Engineer: The target is a thiol-disulfide isomerase-like thioredoxin from Paenibacillus: MSVVELTSIEEIDSFIEINPLSMLYVSQEDCNVCHAIYPKLKTMLKLYPKLALARVNASQVEEITGRFLIFSVPTILIFLDGREYLREGRFVQFEQLKKQLQLLSDEV

The starting nanobody, numbered sequentially, is: QVQLVESGGGLVRTGGSLRLSCAASGSGYTIRFTKWYRQAPGLQREWIATISRRGRAVYASSVEGRFTGSRENEETVYLYLNNLEPEDTAVYYCEVMLFGDPPSYWGQGTQVTVSS

Analyst: Every structure and binding outcome here is a prediction from modeling, not a measurement.

Engineer: Do Lys35Tyr and Ser104Asp give the target a stronger partner than the starting nanobody?

Analyst: No, a weaker one is predicted. In CDR1, tyrosine still rests against target Tyr85 but loses lysine's hydrogen bond to its backbone. Asp104 in CDR3 makes no steady contact, and binder Thr50 loses its bond to target Gln100. The start remains the running best.

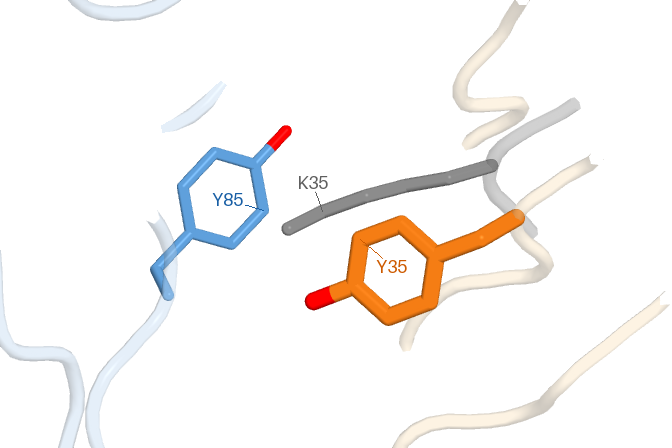
Lys35Tyr beside target Tyr85, with the old side chain gray, the new one orange and target residues blue. The close-ups each come from a single predicted structure, whose polar contacts are dashed; a bond that most other predictions lack is treated as absent in the text.

Engineer: True or false: with Tyr59Ser and Asp101Ile, the nanobody binds less well.

Analyst: False; predicted binding is about equal, so neither is kept. Position 59 in CDR2 bonds to target Lys99 through its backbone, which serine preserves. Ile101 in CDR3 gains a backbone bond to target Arg83, but binder Arg32 now sits near that like charge.

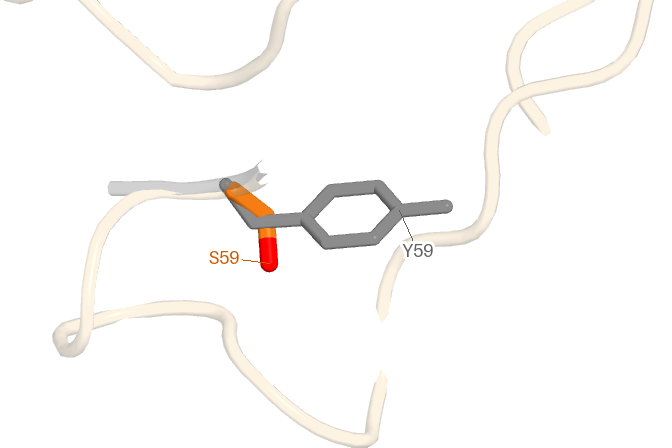
Tyr59Ser, with no target residue close enough to draw.

Engineer: Do Lys35Trp, Thr50Trp and Arg56Trp undermine the running best?

Analyst: Yes, predicted binding falls sharply, with no reliable placement on the target. The original residues bond to target Tyr85, Gln100 and Asp106, respectively. Three bulky rings may crowd this surface.

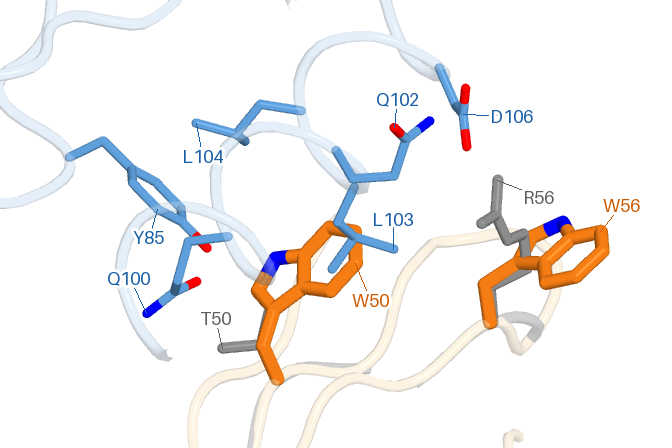
Thr50Trp and Arg56Trp laid onto the earlier pose, near target Tyr85, Gln100, Leu103 and Asp106.

Engineer: Will the target be bound less tightly after Arg32Ile, Arg56Lys and Pro102Ala?

Analyst: Yes, far less tightly in the prediction, and the pose is uncertain. Lys56 keeps its charge, and Ala102 could keep proline's backbone bond to target Arg83. Isoleucine cannot replace the CDR1 salt bridge to target Asp81, making it a plausible cause.

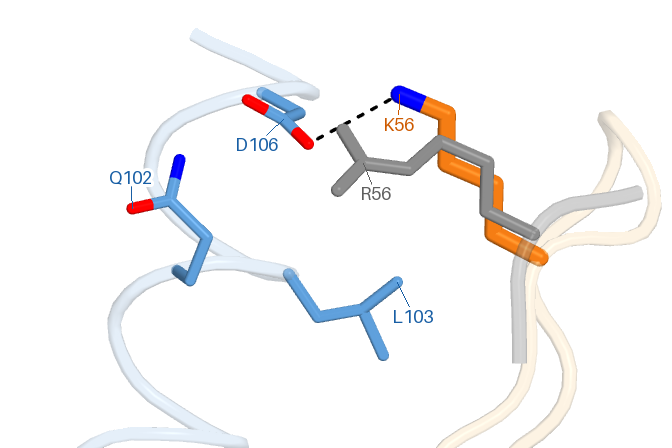
Arg56Lys near target Gln102, Leu103 and Asp106.

Engineer: Do Lys35Leu, Ser52His and Arg56Tyr make a stronger partner?

Analyst: No, a far weaker one is predicted, without a dependable pose. The mutations remove the side chains that bond to target Tyr85 and Asp106, and put a ring where little Ser52 meets target Leu103. Their effects cannot be separated.

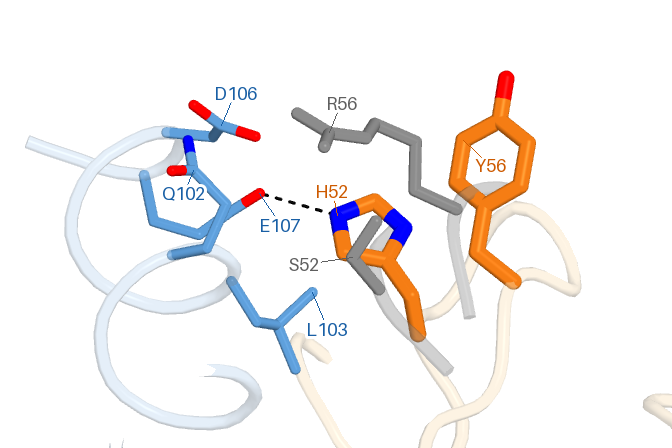
Ser52His and Arg56Tyr near target Leu103, Asp106 and Glu107.

Engineer: True or false: Val58Arg and Asp101Leu weaken binding.

Analyst: True, as modeled, and the placement is uncertain. Val58 in CDR2 lies against target Lys99 and Leu103, where arginine would bring positive charge beside a lysine. Asp101 only grazes target Arg83.

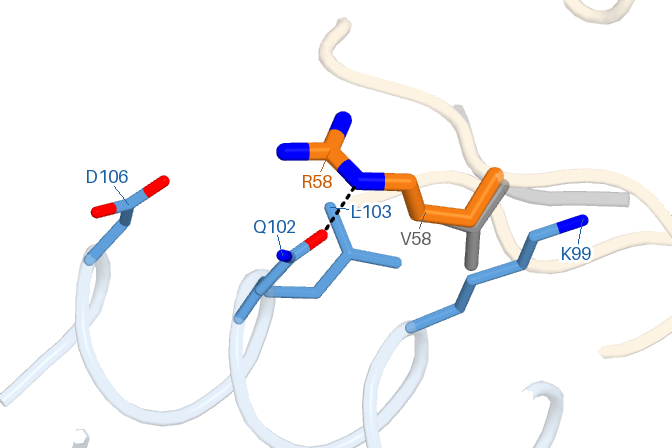
Val58Arg near target Lys99, Leu103 and Asp106.

Engineer: Do Arg56Leu and Asp101Glu undermine the running best?

Analyst: Yes, binding is predicted to weaken, with no trustworthy pose. Leucine cannot form the salt bridge to target Asp106, while glutamate merely lengthens a peripheral acid. The lost bridge may matter in this design.

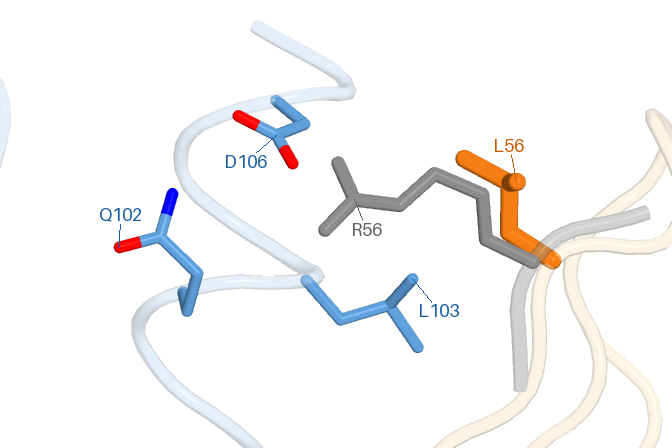
Arg56Leu near target Gln102, Leu103 and Asp106.

Engineer: Will the target be bound less tightly after Phe33Leu, Arg54Lys and Met97Trp?

Analyst: No, far more tightly by prediction, and this candidate becomes the running best. In CDR3, Met97 meets only target Tyr85, whereas tryptophan spans Leu80, Arg83 and Tyr85 on the target's strands. Leu33 in CDR1 gives up most of phenylalanine's packing, perhaps making room. Lys54 in CDR2 bonds to the backbone of target Asp106, where arginine only brushes Glu107. Binder Tyr59 also switches its backbone bond to target Gln96. The gain belongs to the three mutations together.

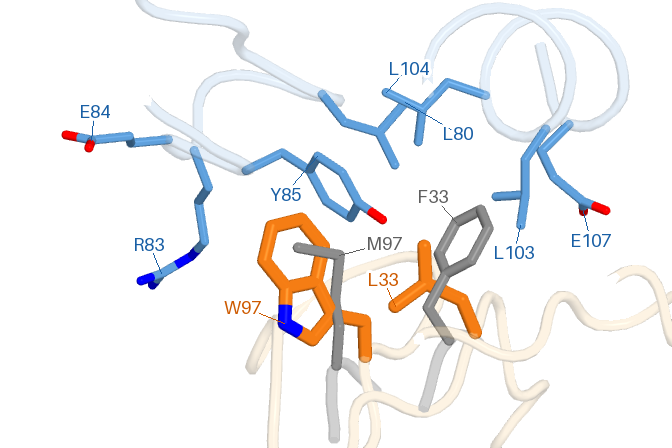
Phe33Leu and Met97Trp among target Leu80, Arg83, Tyr85 and Leu104.

Engineer: Do Tyr59Thr and Pro102Arg make a stronger partner?

Analyst: Yes, a stronger one is predicted, and both carry forward. Thr59 keeps the backbone bond to target Gln96, and framework Ser61 adds another. Arg102 just reaches target Arg83, where proline has no steady contact by now. The mutated side chains themselves explain little of the gain.

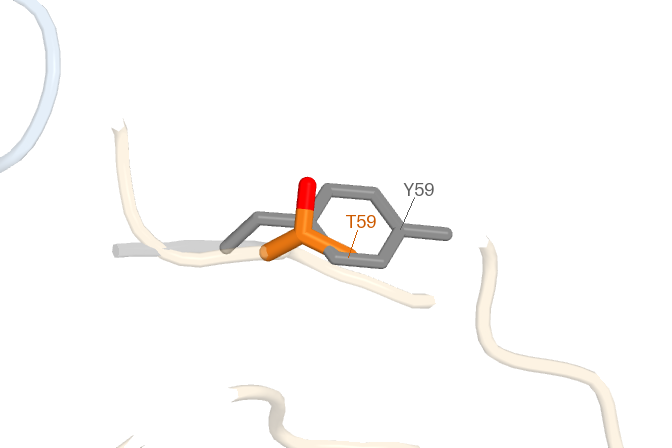
Tyr59Thr, with no target residue near enough to show.

Engineer: True or false: with Arg32Leu and Lys54Asn, the nanobody binds less well than the running best.

Analyst: True; predicted binding is much weaker and the pose unresolved. Arg32 lies against target Leu80, pairs with Asp81 and bonds to the backbone of Glu107. Leucine can supply neither polar interaction. Lys54's bond to target Asp106 is also at stake.

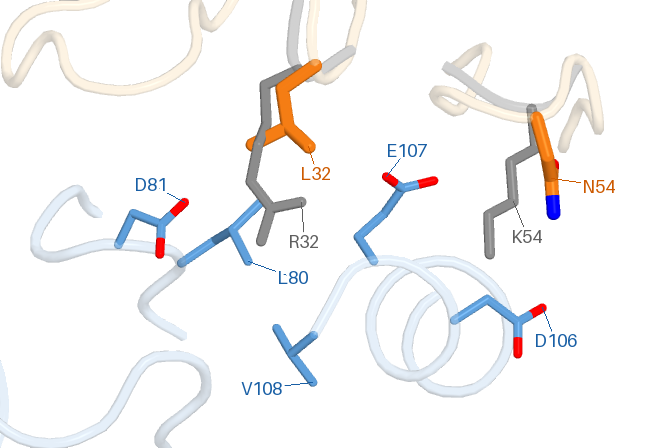
Arg32Leu and Lys54Asn near target Leu80, Asp81, Asp106 and Glu107.

Engineer: Do Lys54Asn and Arg56Asn undermine the running best?

Analyst: No, the candidate keeps pace in the prediction, though it is not adopted. Asn54 trades the bond to target Asp106 for one to Glu107, and Asn56 gives up the Asp106 salt bridge. That bridge now seems dispensable, and tolerance of Asn54 points to Arg32Leu as the previous candidate's problem.

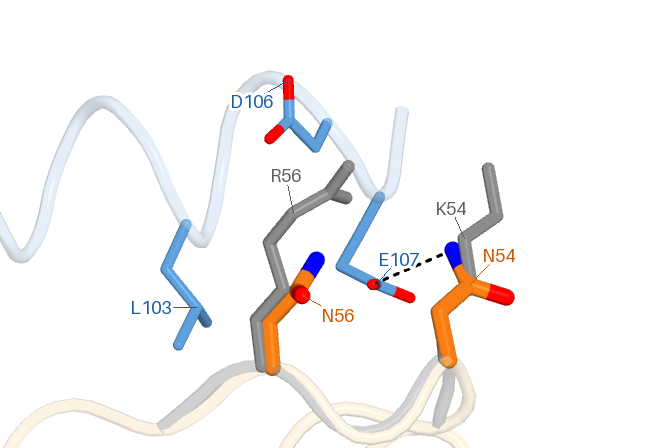
Lys54Asn and Arg56Asn near target Leu103, Asp106 and Glu107.

Engineer: Will the target be bound less tightly after Ser52Gly and Arg56Ser?

Analyst: No, more tightly as modeled, making this the running best. Gly52 sheds serine's packing and its bond to target Glu107, and Ser56 drops the bridge to Asp106. However, binder Arg53 gains a backbone bond to Glu107. Smaller residues may let CDR2 settle against the target's helix.

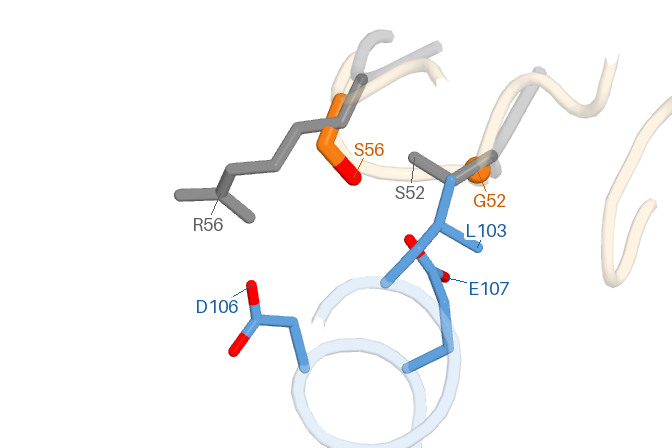
Ser52Gly and Arg56Ser beside target Leu103, Asp106 and Glu107.

Engineer: Do Ser56Thr and Trp97Met make a stronger partner?

Analyst: No, a far weaker one is predicted. Methionine keeps contact with target Leu80 and Arg83 but loses Tyr85, while Thr56 only skims Leu103. Binder Lys54 loses its bonds to the helix, and framework Trp47 leaves target Gln96. Tryptophan's broad ring may steady the whole arrangement.

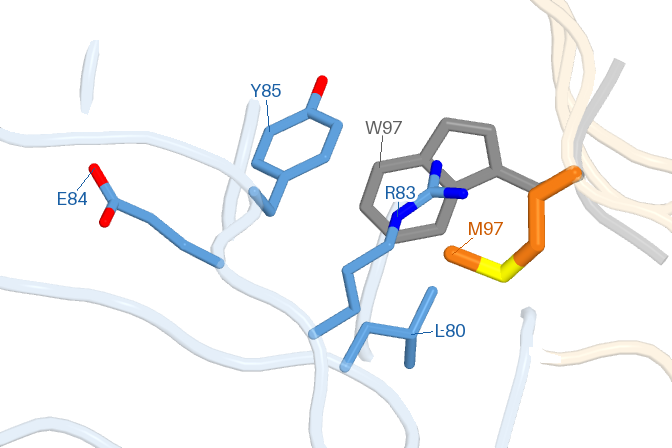
Trp97Met beside target Leu80, Arg83 and Tyr85.

Engineer: True or false: Trp97Phe and Ser104Glu weaken binding.

Analyst: True, and the predicted loss is large. Phenylalanine reaches target Arg83 and Tyr85 but misses Leu80. Glu104 leans more on Arg83 than serine does, yet binder Trp47 again leaves target Gln96. A smaller ring seems insufficient, though neither mutation appears alone.

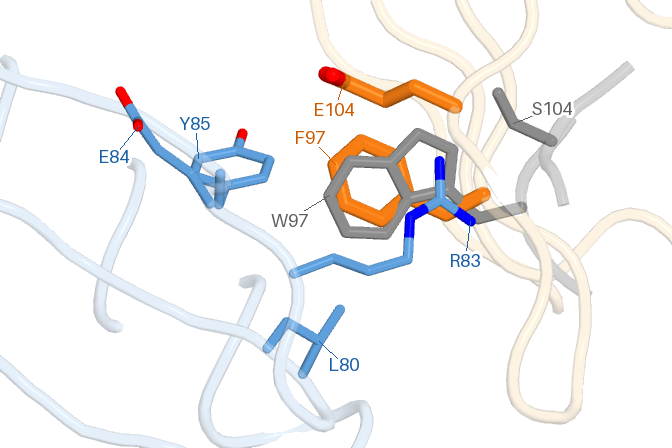
Trp97Phe and Ser104Glu near target Leu80, Arg83 and Tyr85.

Engineer: Do Gly52Tyr, Arg53His and Ala57Tyr undermine the running best?

Analyst: Yes, predicted binding weakens. Tyr52 bonds to target Tyr85 and lies across Leu103, Leu104 and Glu107, but His53 loses the backbone bond to Glu107, and Tyr57 adds little. Binder Thr50 and Ser61 also lose contacts, so the added bulk may displace its neighbors.

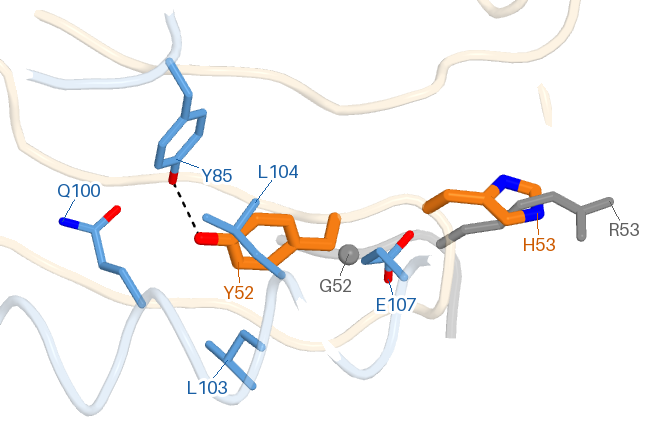
Gly52Tyr and Arg53His near target Tyr85, Leu103, Leu104 and Glu107.

Engineer: Will the target be bound less tightly after Gly52Leu, Arg102Leu and Ser104Ala?

Analyst: Yes, much less tightly by prediction. The CDR3 mutations leave their contacts with target Arg83 intact. Leu52 adds packing against target Leu103 and Glu107, but binder Arg32, Arg53 and Lys54 each lose a hydrogen bond to that end of the helix. Leucine may prop the loop away.

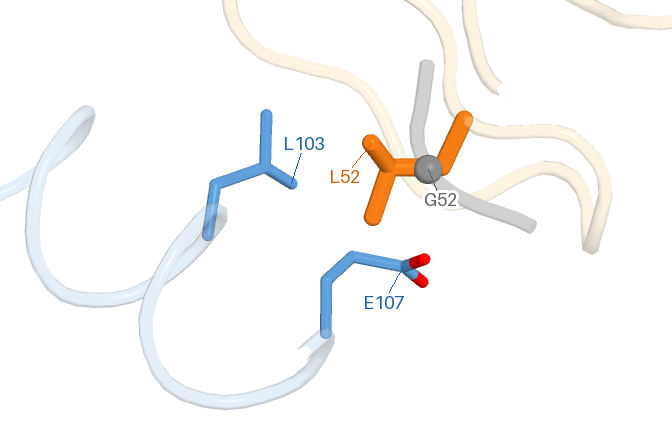
Gly52Leu against target Leu103 and Glu107.

Engineer: Do Leu33Ile and Ala57Asn make a stronger partner?

Analyst: No, a much weaker one is predicted. Isoleucine presses on target Tyr85, Leu103 and Glu107, unlike the lightly engaged leucine, and Asn57 loses alanine's faint contact with Leu103. Binder Lys54 loses its helix bonds and Trp47 leaves target Gln96, suggesting a shifted fit.

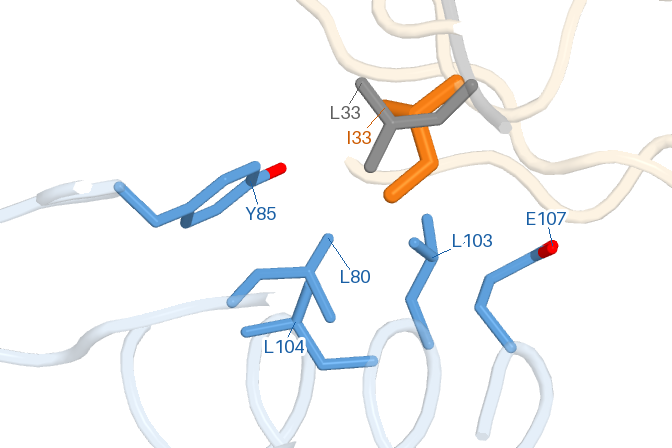
Leu33Ile among target Tyr85, Leu103 and Glu107.

Engineer: Which design is best overall?

Analyst: The one carrying Phe33Leu, Ser52Gly, Arg54Lys, Arg56Ser, Tyr59Thr, Met97Trp and Pro102Arg. It has a confidently modeled interface and is predicted to bind far better than the start: QVQLVESGGGLVRTGGSLRLSCAASGSGYTIRLTKWYRQAPGLQREWIATIGRKGSAVTASSVEGRFTGSRENEETVYLYLNNLEPEDTAVYYCEVWLFGDRPSYWGQGTQVTVSS

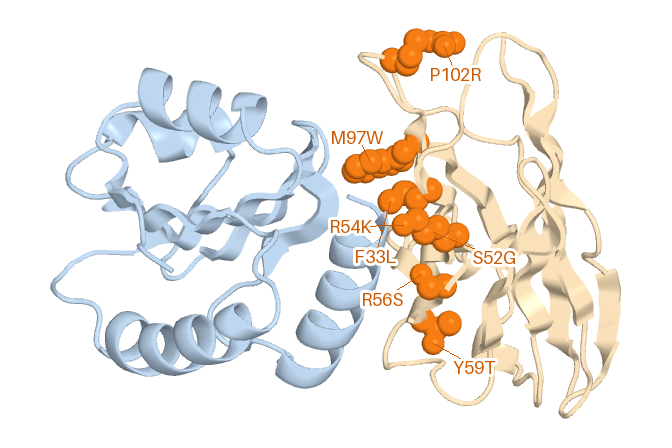
The final complex, with the target pale blue, the binder pale orange and the mutated side chains as orange spheres.

Engineer: What does this target want from a binder?

Analyst: The predictions favor a broad aromatic, Trp97, across target Leu80, Arg83 and Tyr85, with binder Lys35 and Thr50 also meeting Tyr85. They favor Arg32 pairing with target Asp81, and a polar residue at 54 bonding to the helix at Asp106 or Glu107. Further along that helix, binder Trp47 and Val58 supply packing, Thr59 and Ser61 make backbone bonds to target Gln96, and binder Glu64 pairs with target Lys99.

Leucine at 33 and small residues at 52 and 56 accompany the best predicted fit. Avoid bulk at 52, shrinking Trp97, removing Arg32's charge, and extra packing that costs hydrogen bonds to the helix. These preferences are inferences, since every candidate combines mutations.